Scientist: The target is a bacterial ShKT domain-containing protein, possibly a single domain of it: MEYYVNAQRQPNGDHEVHEERCTYMPGAANRRYLGSFSNCYAAVAAAKQIYPAANGCLHCCPACHTG

The starting binder is this nanobody: EVQLLESGGGLVQPGGSLRLSCAASGFTGDNDLMSWVRQAPGKGPEWVSGIMENSGDTYYARSVKGRFTISRDNSKNTLYLQMNSLRAEDTAVYYCARVAILRRGSRMYVRGIYRGQGTLVTVSS

The predicted pose of the binder on its target:
């Protein structure tokens, strides 16, 4: 599964991580490709090395969404 | 105490190869993502490659896939990055990095985010 991280902070400060087919995917100018991961745990962990506040999208990555 | 120590950086010509090593100590979990992160002069950090401690699954950024290989030696708690077909744009400080993950039921918790001091890789003719 291909994952992206939103380069823009949401109002709560998070950079959300999305699967490639997520309905809430940000536009191409605002997303950063992370890679192909077997699960959102690896994808969010990778994103946190870029943005410590990275967080899974509630809709496509609910297991990796915090708060 | 948690420690990450990188080595193996240096000067290499385009098309050349280098192997980076990272010695890790003080980590007690078995579900961490071990990664290499690089930062080129004047740029933000870029996640390069990772390997999951528990599954051994490997992951690569598009910019390095096919040229770089991540591996580990479980008996030595050592992480490696074999870099082949190096290009000028690979010039960066390379950091050994780790995200400690705890899963409770279906939920993910991050117990810590760690990065070493870095080792410089310069690709220049």
């Amino acid at each position: 599964m291909e994952y992206y991280v939103n380069a823009q902070r949401q109002p709560n400060g998070d950079h959300e991580v999305h699967e490639e087919r997520c309905t809430y995917m940000p536009g191409a100018a605002n997303r950063r490709y992370l890679g192909s991961f077997s699960n959102c745990y690896a994808a969010v962990a990778a994103a946190k090395q870029i943005y410590p506040a990275a967080n899974g999208c509630l809709h496509c990555c609910p297991a990796c969404h915090t708060g | 105490e948690v420690q990450l120590l990188e080595s193996g950086g240096g000067l290499v010509q385009p098309g050349g190869s280098l192997r980076l090593s990272c010695a890790a100590s003080g980590f007690t979990g078995d579900n961490d993502l071990m990664s290499w992160v690089r930062q080129a002069p004047g740029k933000g950090p870029e996640w390069v490659s990772g390997i999951m401690e528990n599954s051994g699954d490997t992951y690569y950024a598009r910019s390095v896939k096919g040229r770089f290989t991540i591996s580990r030696d479980n008996s030595k708690n050592t992480l490696y990055l074999q870099m082949n077909s190096l290009r000028a744009e690979d010039t960066a400080v390379y950091y050994c990095a780790r995200v400690a993950i705890l899963r409770r039921g279906s939920r993910m918790y991050v117990r810590g985010i760690y990065r070493g001091q870095g080792t410089l890789v310069t690709v220049s003719s």

Where does it sit?

Colleague: It covers the target helix running from Tyr41 to Ile50, with the target's Phe37 and Ser38 on one flank and Ala63 to His65 on the other. All three CDR loops take part, as do several framework residues. Numbering is sequential along each chain and follows no antibody scheme. Every structure and binding effect here is computed, and none is measured.

Scientist: What does R98N+S106R do in the first round?

Colleague: Both positions are in CDR3, where Arg98 makes a backbone hydrogen bond to target Gln49 and Ser106 makes one to target Tyr41. The variant scores far below the start. It has no reliable pose, so the contacts cannot tell us which substitution is responsible.

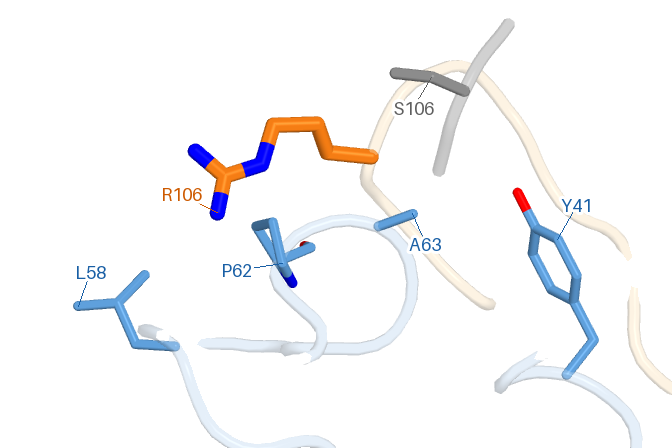
S106R, overlaid on the earlier pose, near target Tyr41, Pro62 and Ala63, with the old side chain gray, the new one orange and target residues blue. These views use one predicted model apiece and draw its polar contacts as dashes; a bond that most other predictions lack is treated as absent in the text.

Scientist: And Y59L+R98K?

Colleague: Along with Arg98, this changes Tyr59 in CDR2, which lies against target Phe37 and Ala42 and hydrogen-bonds to Ser38. Computed binding goes down sharply, and the binder's placement becomes uncertain. Leucine has neither the ring nor the hydroxyl, a plausible cost, though Lys98 may contribute.

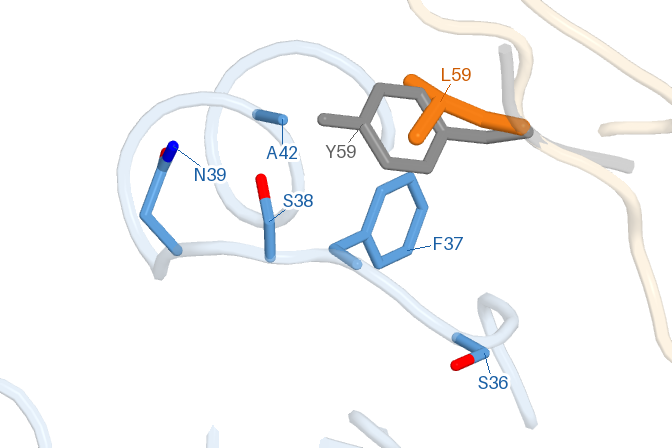
Y59L beside target Phe37, Ser38 and Ala42.

Scientist: How does M52I+I113K fare?

Colleague: Met52 in CDR2 rests on target Ala42, and Ile113 in CDR3 on target Lys48 and Pro52. The modelled interface deteriorates badly, leaving no dependable pose. The new lysine might repel target Lys48, or branched isoleucine might fit poorly where flexible methionine sat.

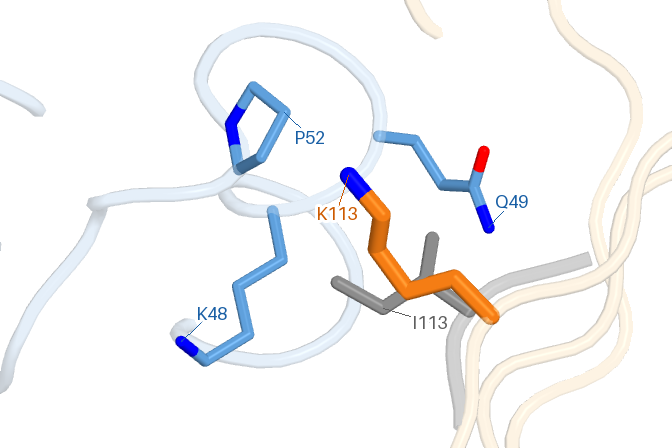
I113K, overlaid on the earlier pose, near target Lys48, Gln49 and Pro52.

Scientist: What about L33F+Y59P?

Colleague: Leu33 in CDR1 covers target Ala45 and Ala46, while Tyr59 occupies the patch around target Phe37. This pair falls far below the start, with no clear placement. Phenylalanine may be too bulky against the helix, and proline both removes the tyrosine ring and constrains the backbone.

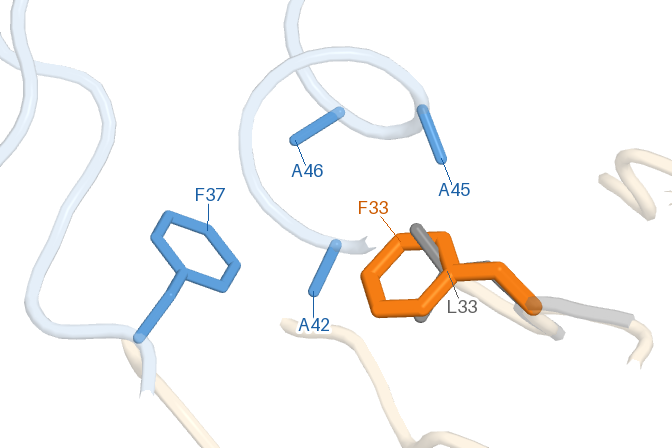
L33F facing target Ala42, Ala45 and Ala46.

Scientist: What happens with R107S+Y114F?

Colleague: In CDR3, Arg107 hydrogen-bonds to the backbone of target His65, and Tyr114 only grazes target Gln49. Computed binding drops steeply. The model settles on no pose, but serine may be too short to reach that backbone. An effect of Phe114 cannot be excluded.

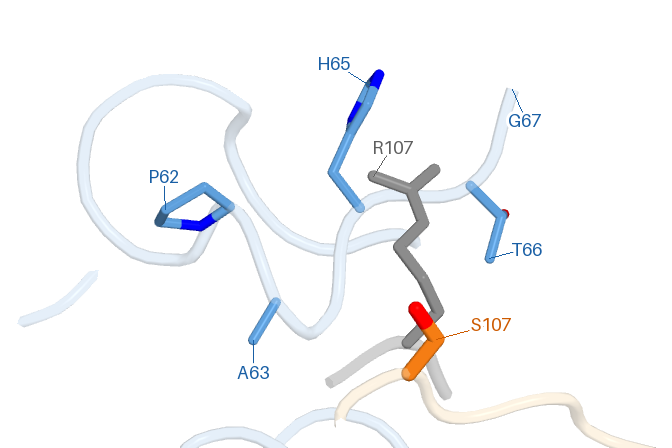
R107S near target Ala63, His65 and Thr66.

Scientist: And the round with Y59A+I101F?

Colleague: Tyr59 has its ring on target Phe37 and Ala42, whereas Ile101 in CDR3 just brushes target Tyr41 and Ala45. The variant scores far below the start and cannot be placed reliably. Alanine would leave the tyrosine's space empty, and Phe101 could crowd the helix.

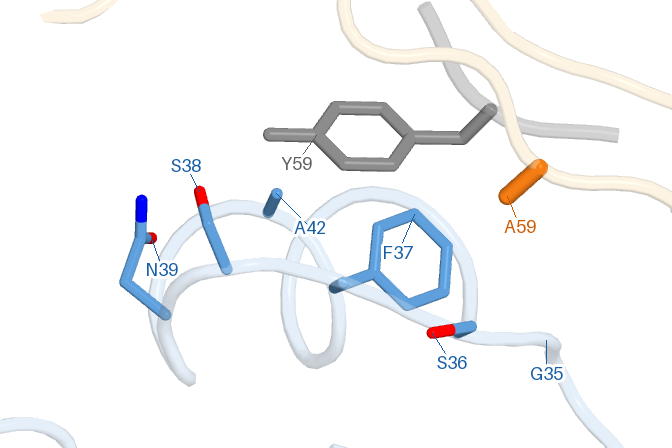
Y59A with target Phe37, Ser38 and Ala42.

Scientist: What does Y59E+A97F give?

Colleague: Besides Tyr59, it replaces Ala97, which sits against target Gln49 at the base of CDR3. The modelled interface deteriorates severely, with no trustworthy pose. A charged glutamate probably suits the target's Phe37 patch poorly, and there may be no room for a ring at binder position 97.

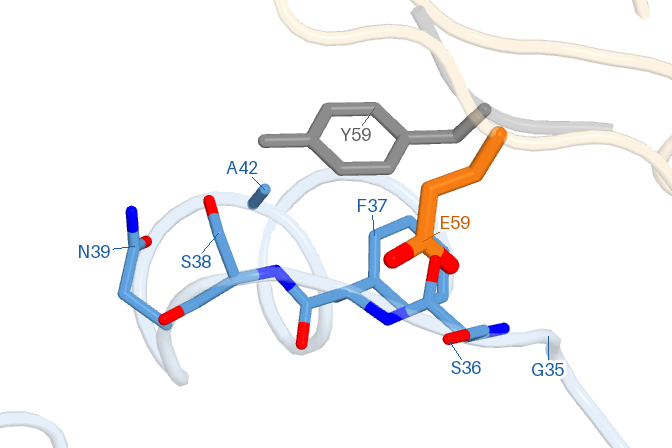
Y59E, overlaid on the earlier pose, near target Phe37, Ser38 and Ala42.

Scientist: How about R103H+V110I?

Colleague: Arg103 leans on target Tyr41 and Val110 on target Lys48, both from CDR3. Computed binding goes down, though less drastically than in the preceding rounds. The pose is uncertain, and the contacts offer no explanation.

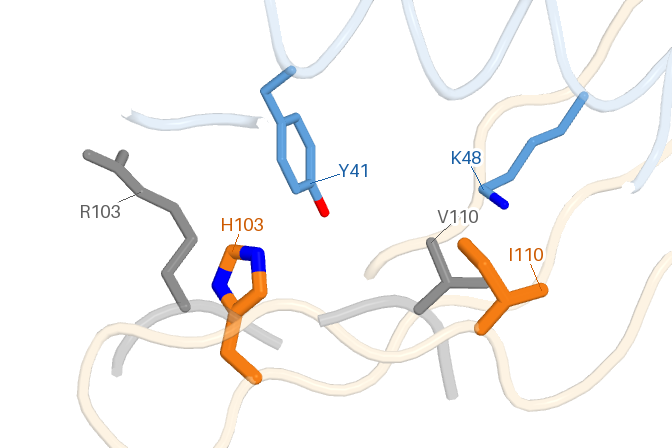
R103H+V110I with target Tyr41 and Lys48.

Scientist: And Y59N+I113L?

Colleague: Tyr59 bonds to target Ser38 beside Phe37, and Ile113 meets target Lys48 and Pro52. The result lies far below the start, which remains the best design so far. No firm pose emerges. Asparagine can form hydrogen bonds, but presumably cannot replace the ring's broad surface; Leu113's share is unknown.

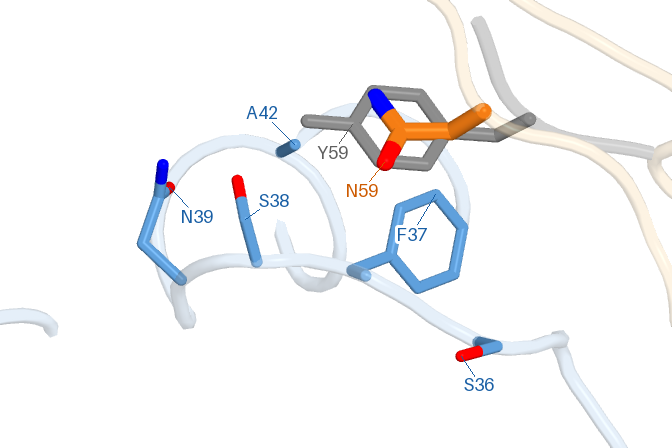
Y59N next to target Phe37, Ser38 and Ala42.

Scientist: What comes of R98N+R111L?

Colleague: Arg98 has its backbone bond to target Gln49, while Arg111, also in CDR3, has no lasting target contact. The modelled interface improves, and both substitutions are carried forward. Asn98 keeps the backbone bond, and Leu111 makes no steady contact either, so the contacts don't explain the gain. Shedding two positive charges might help the loop settle. The result also casts suspicion on S106R in the first round.

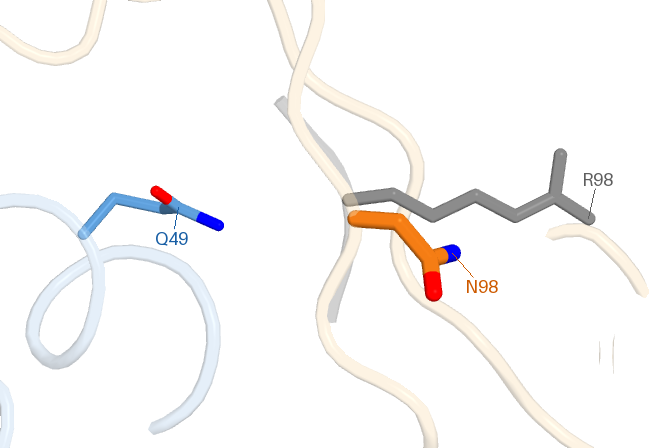
R98N beside target Gln49.

Scientist: On that background, what does Y59L do alone?

Colleague: Here Tyr59 lies against target Phe37, Ser38 and Ala42, with its hydrogen bond to Ser38. Computed binding goes far down from the best design so far, and the pose becomes unreliable. This time the loss belongs to one substitution. A hydrophobic side chain is apparently not enough, and the patch probably needs the flat ring, the hydroxyl or both.

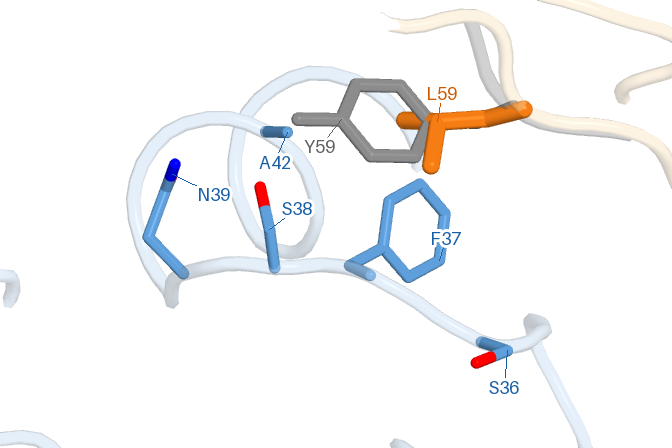
Y59L, overlaid on the earlier pose, with target Phe37, Ser38 and Ala42.

Scientist: What about N31H+S106G?

Colleague: Asn31 in CDR1 skims target Tyr41, to which Ser106 makes a backbone hydrogen bond. The pair scores above the best design so far and is kept. Gly106 retains the bond, which needs no side chain, while His31 has no steady contact. Glycine may let the loop turn more easily, but neither substitution can take the credit alone.

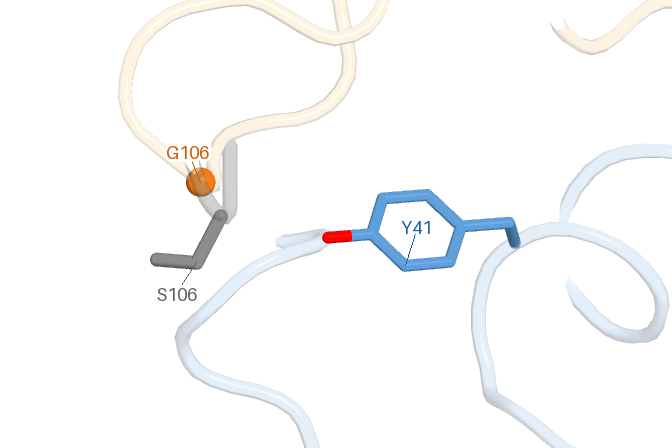
S106G next to target Tyr41.

Scientist: How does A97R+R103I turn out?

Colleague: Ala97 sits against target Gln49, and Arg103 now both rests on target Tyr41 and hydrogen-bonds to it. The modelled interface deteriorates greatly, with no credible pose. A long arginine may not fit where alanine sat, or losing the Arg103 bond may matter.

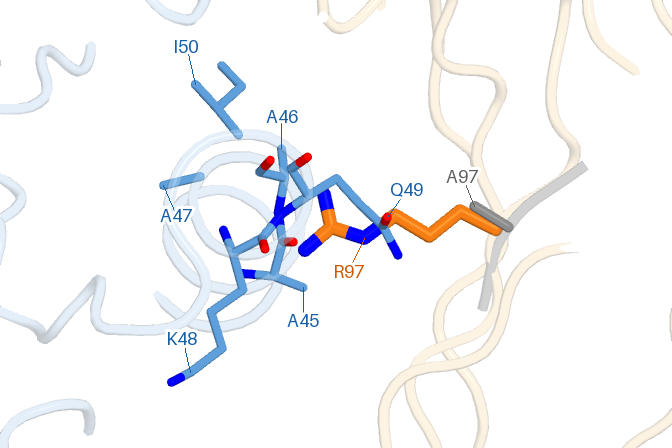
A97R, overlaid on the earlier pose, along target Ala45 to Ile50.

Scientist: And R103I+I113A?

Colleague: That replaces the same Arg103 on target Tyr41, together with Ile113 on target Lys48 and Pro52. Computed binding goes up, making this the best design so far. Ile103 lies against target Tyr41 without a hydrogen bond, Ala113 only grazes target Gln49, and Gly106 loses its backbone bond. Those thinner contacts don't account for the gain. Still, Ile103 is acceptable here, which points to A97R as the likely problem in the previous round.

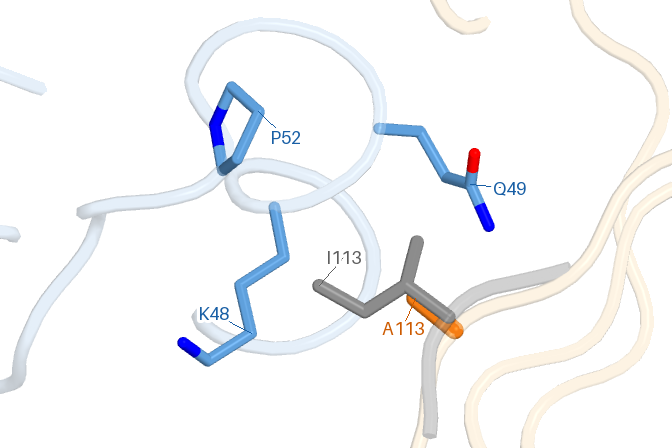
I113A near target Lys48, Gln49 and Pro52.

Scientist: What follows from I103A+G106S?

Colleague: Ile103 rests on target Tyr41, and Gly106 lightly touches target Tyr41 and Ala63. The variant scores far below the best design so far. Ala103 still meets target Tyr41 and Ser106 brushes only target Ala63, while Arg107 loses its bond to the backbone of target His65. Less bulk at one position and more at the other may shift the loop.

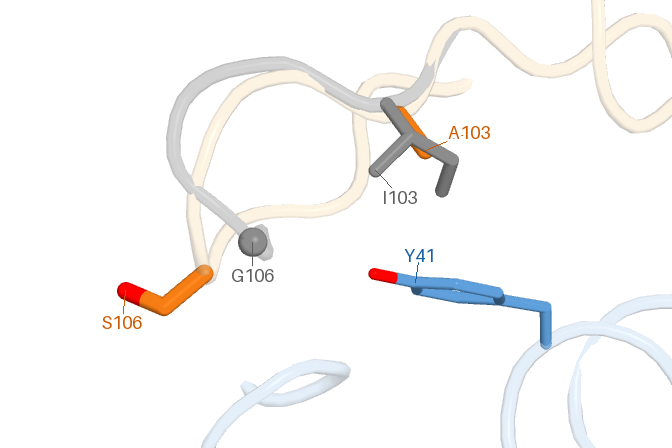
I103A+G106S around target Tyr41.

Scientist: What does A97E do by itself?

Colleague: It changes the small residue against target Gln49. Computed binding goes down heavily, and no pose is dependable. Phenylalanine, arginine and glutamate at this position all accompany large losses despite their different chemistry, which suggests limited space. Only glutamate is tested alone, however.

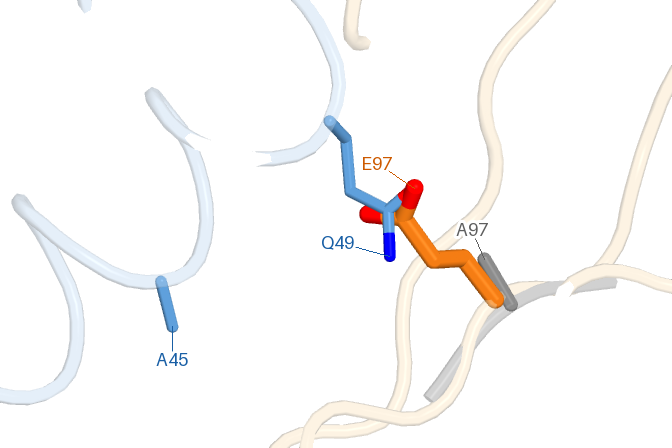
A97E, overlaid on the earlier pose, near target Ala45 and Gln49.

Scientist: And R107M+M108V?

Colleague: Arg107 bonds to the backbone of target His65. Met108 nestles among target Tyr41, Val44 and Cys64, and its backbone hydrogen-bonds to that of target Ala63. The modelled interface deteriorates markedly, and the binder cannot be placed with confidence. Met107 lacks arginine's side-chain hydrogen-bond donors, and Val108 is probably too short to span those three residues. Either could be costly.

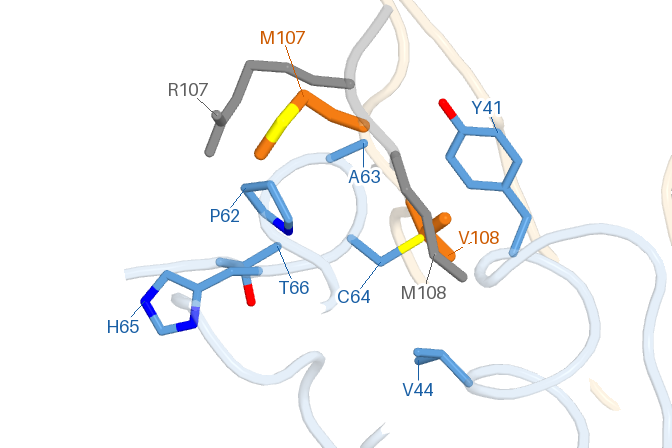
R107M+M108V with target Tyr41, Val44, Ala63, Cys64 and His65.

Scientist: How does N98S+I101E compare?

Colleague: Both old residues make only glancing contact at this stage, Asn98 with target Gln49 and Ile101 with target Tyr41 and Ala45. The pair lands far below the best design so far, without a settled pose. Glutamate may bring a charge too close to a largely nonpolar surface, or Asn98 may help shape the loop.

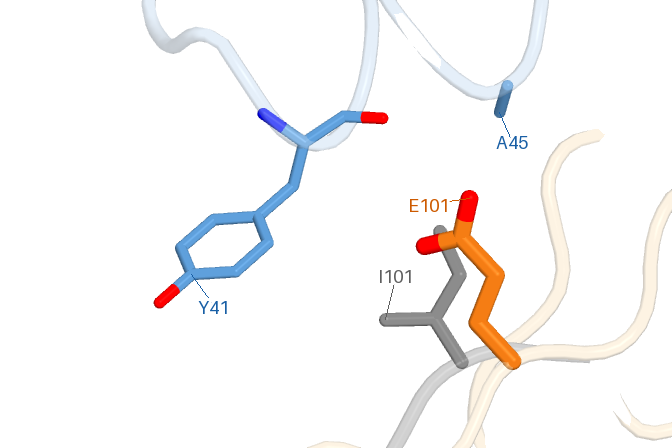
I101E near target Tyr41 and Ala45.

Scientist: What about I103V?

Colleague: Ile103 lies against target Tyr41, and valine is one carbon smaller. Computed binding goes up, and the substitution is kept. Val103 holds the contact, while the binder's His31 now rests on the same tyrosine and Gly106 regains its backbone bond to it. A slightly smaller branched side chain may let both loops close around the ring. Smaller is not necessarily better, since alanine here, paired with G106S, fares poorly.

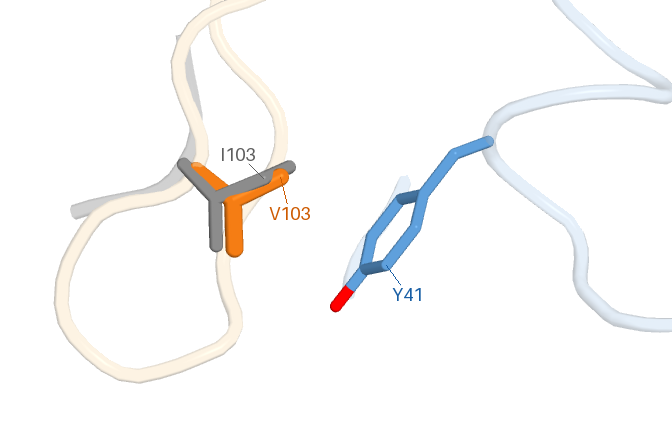
I103V beside target Tyr41.

Scientist: Which design ranks highest overall?

Colleague: The one carrying N31H+R98N+R103V+S106G+R111L+I113A. It scores far above the start, and its interface is predicted with confidence. Its sequence is: EVQLLESGGGLVQPGGSLRLSCAASGFTGDHDLMSWVRQAPGKGPEWVSGIMENSGDTYYARSVKGRFTISRDNSKNTLYLQMNSLRAEDTAVYYCANVAILVRGGRMYVLGAYRGQGTLVTVSS

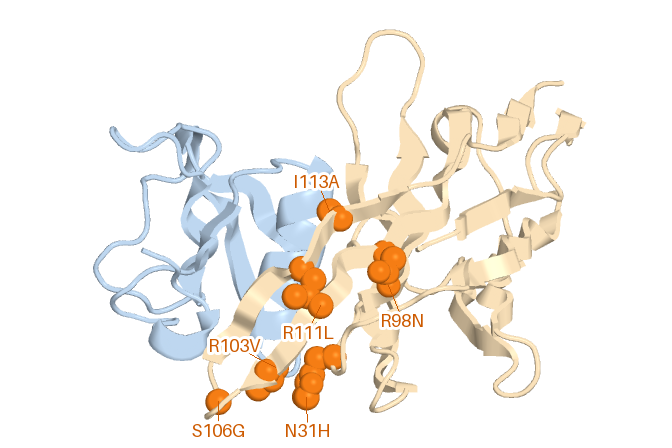
The whole final complex, with the target pale blue, the binder pale orange and the side chains that differ from the start as orange spheres.

Scientist: So what does this target want from a binder?

Colleague: The predictions favor tyrosine at binder position 59, covering target Phe37 and Ala42 and bonding to Ser38. Every variant that replaces it scores far lower, although only leucine is tested alone. Along the target helix, the best design presents a nonpolar surface of Leu33, Val37, Trp47, Met52, Val99 and Val110, with a small Ala97 against target Gln49.

Around target Tyr41, the predictions favor a compact valine at binder position 103, accompanied by His31 and Gly106. They also favor keeping the long Arg107 and Met108 pair, which reaches the target's Ala63 to His65 stretch. The binder's Asn98, Leu111 and Ala113 come from favorable pairs, as do His31 and Gly106, so their individual worth is unknown.

The clearest things to avoid are losing Tyr59 and putting a large or charged residue at position 97. Paired substitutions also argue, less firmly, against extra bulk at binder positions 33 and 106, a negative charge at 101, lysine at 113 and shorter side chains at 107 and 108.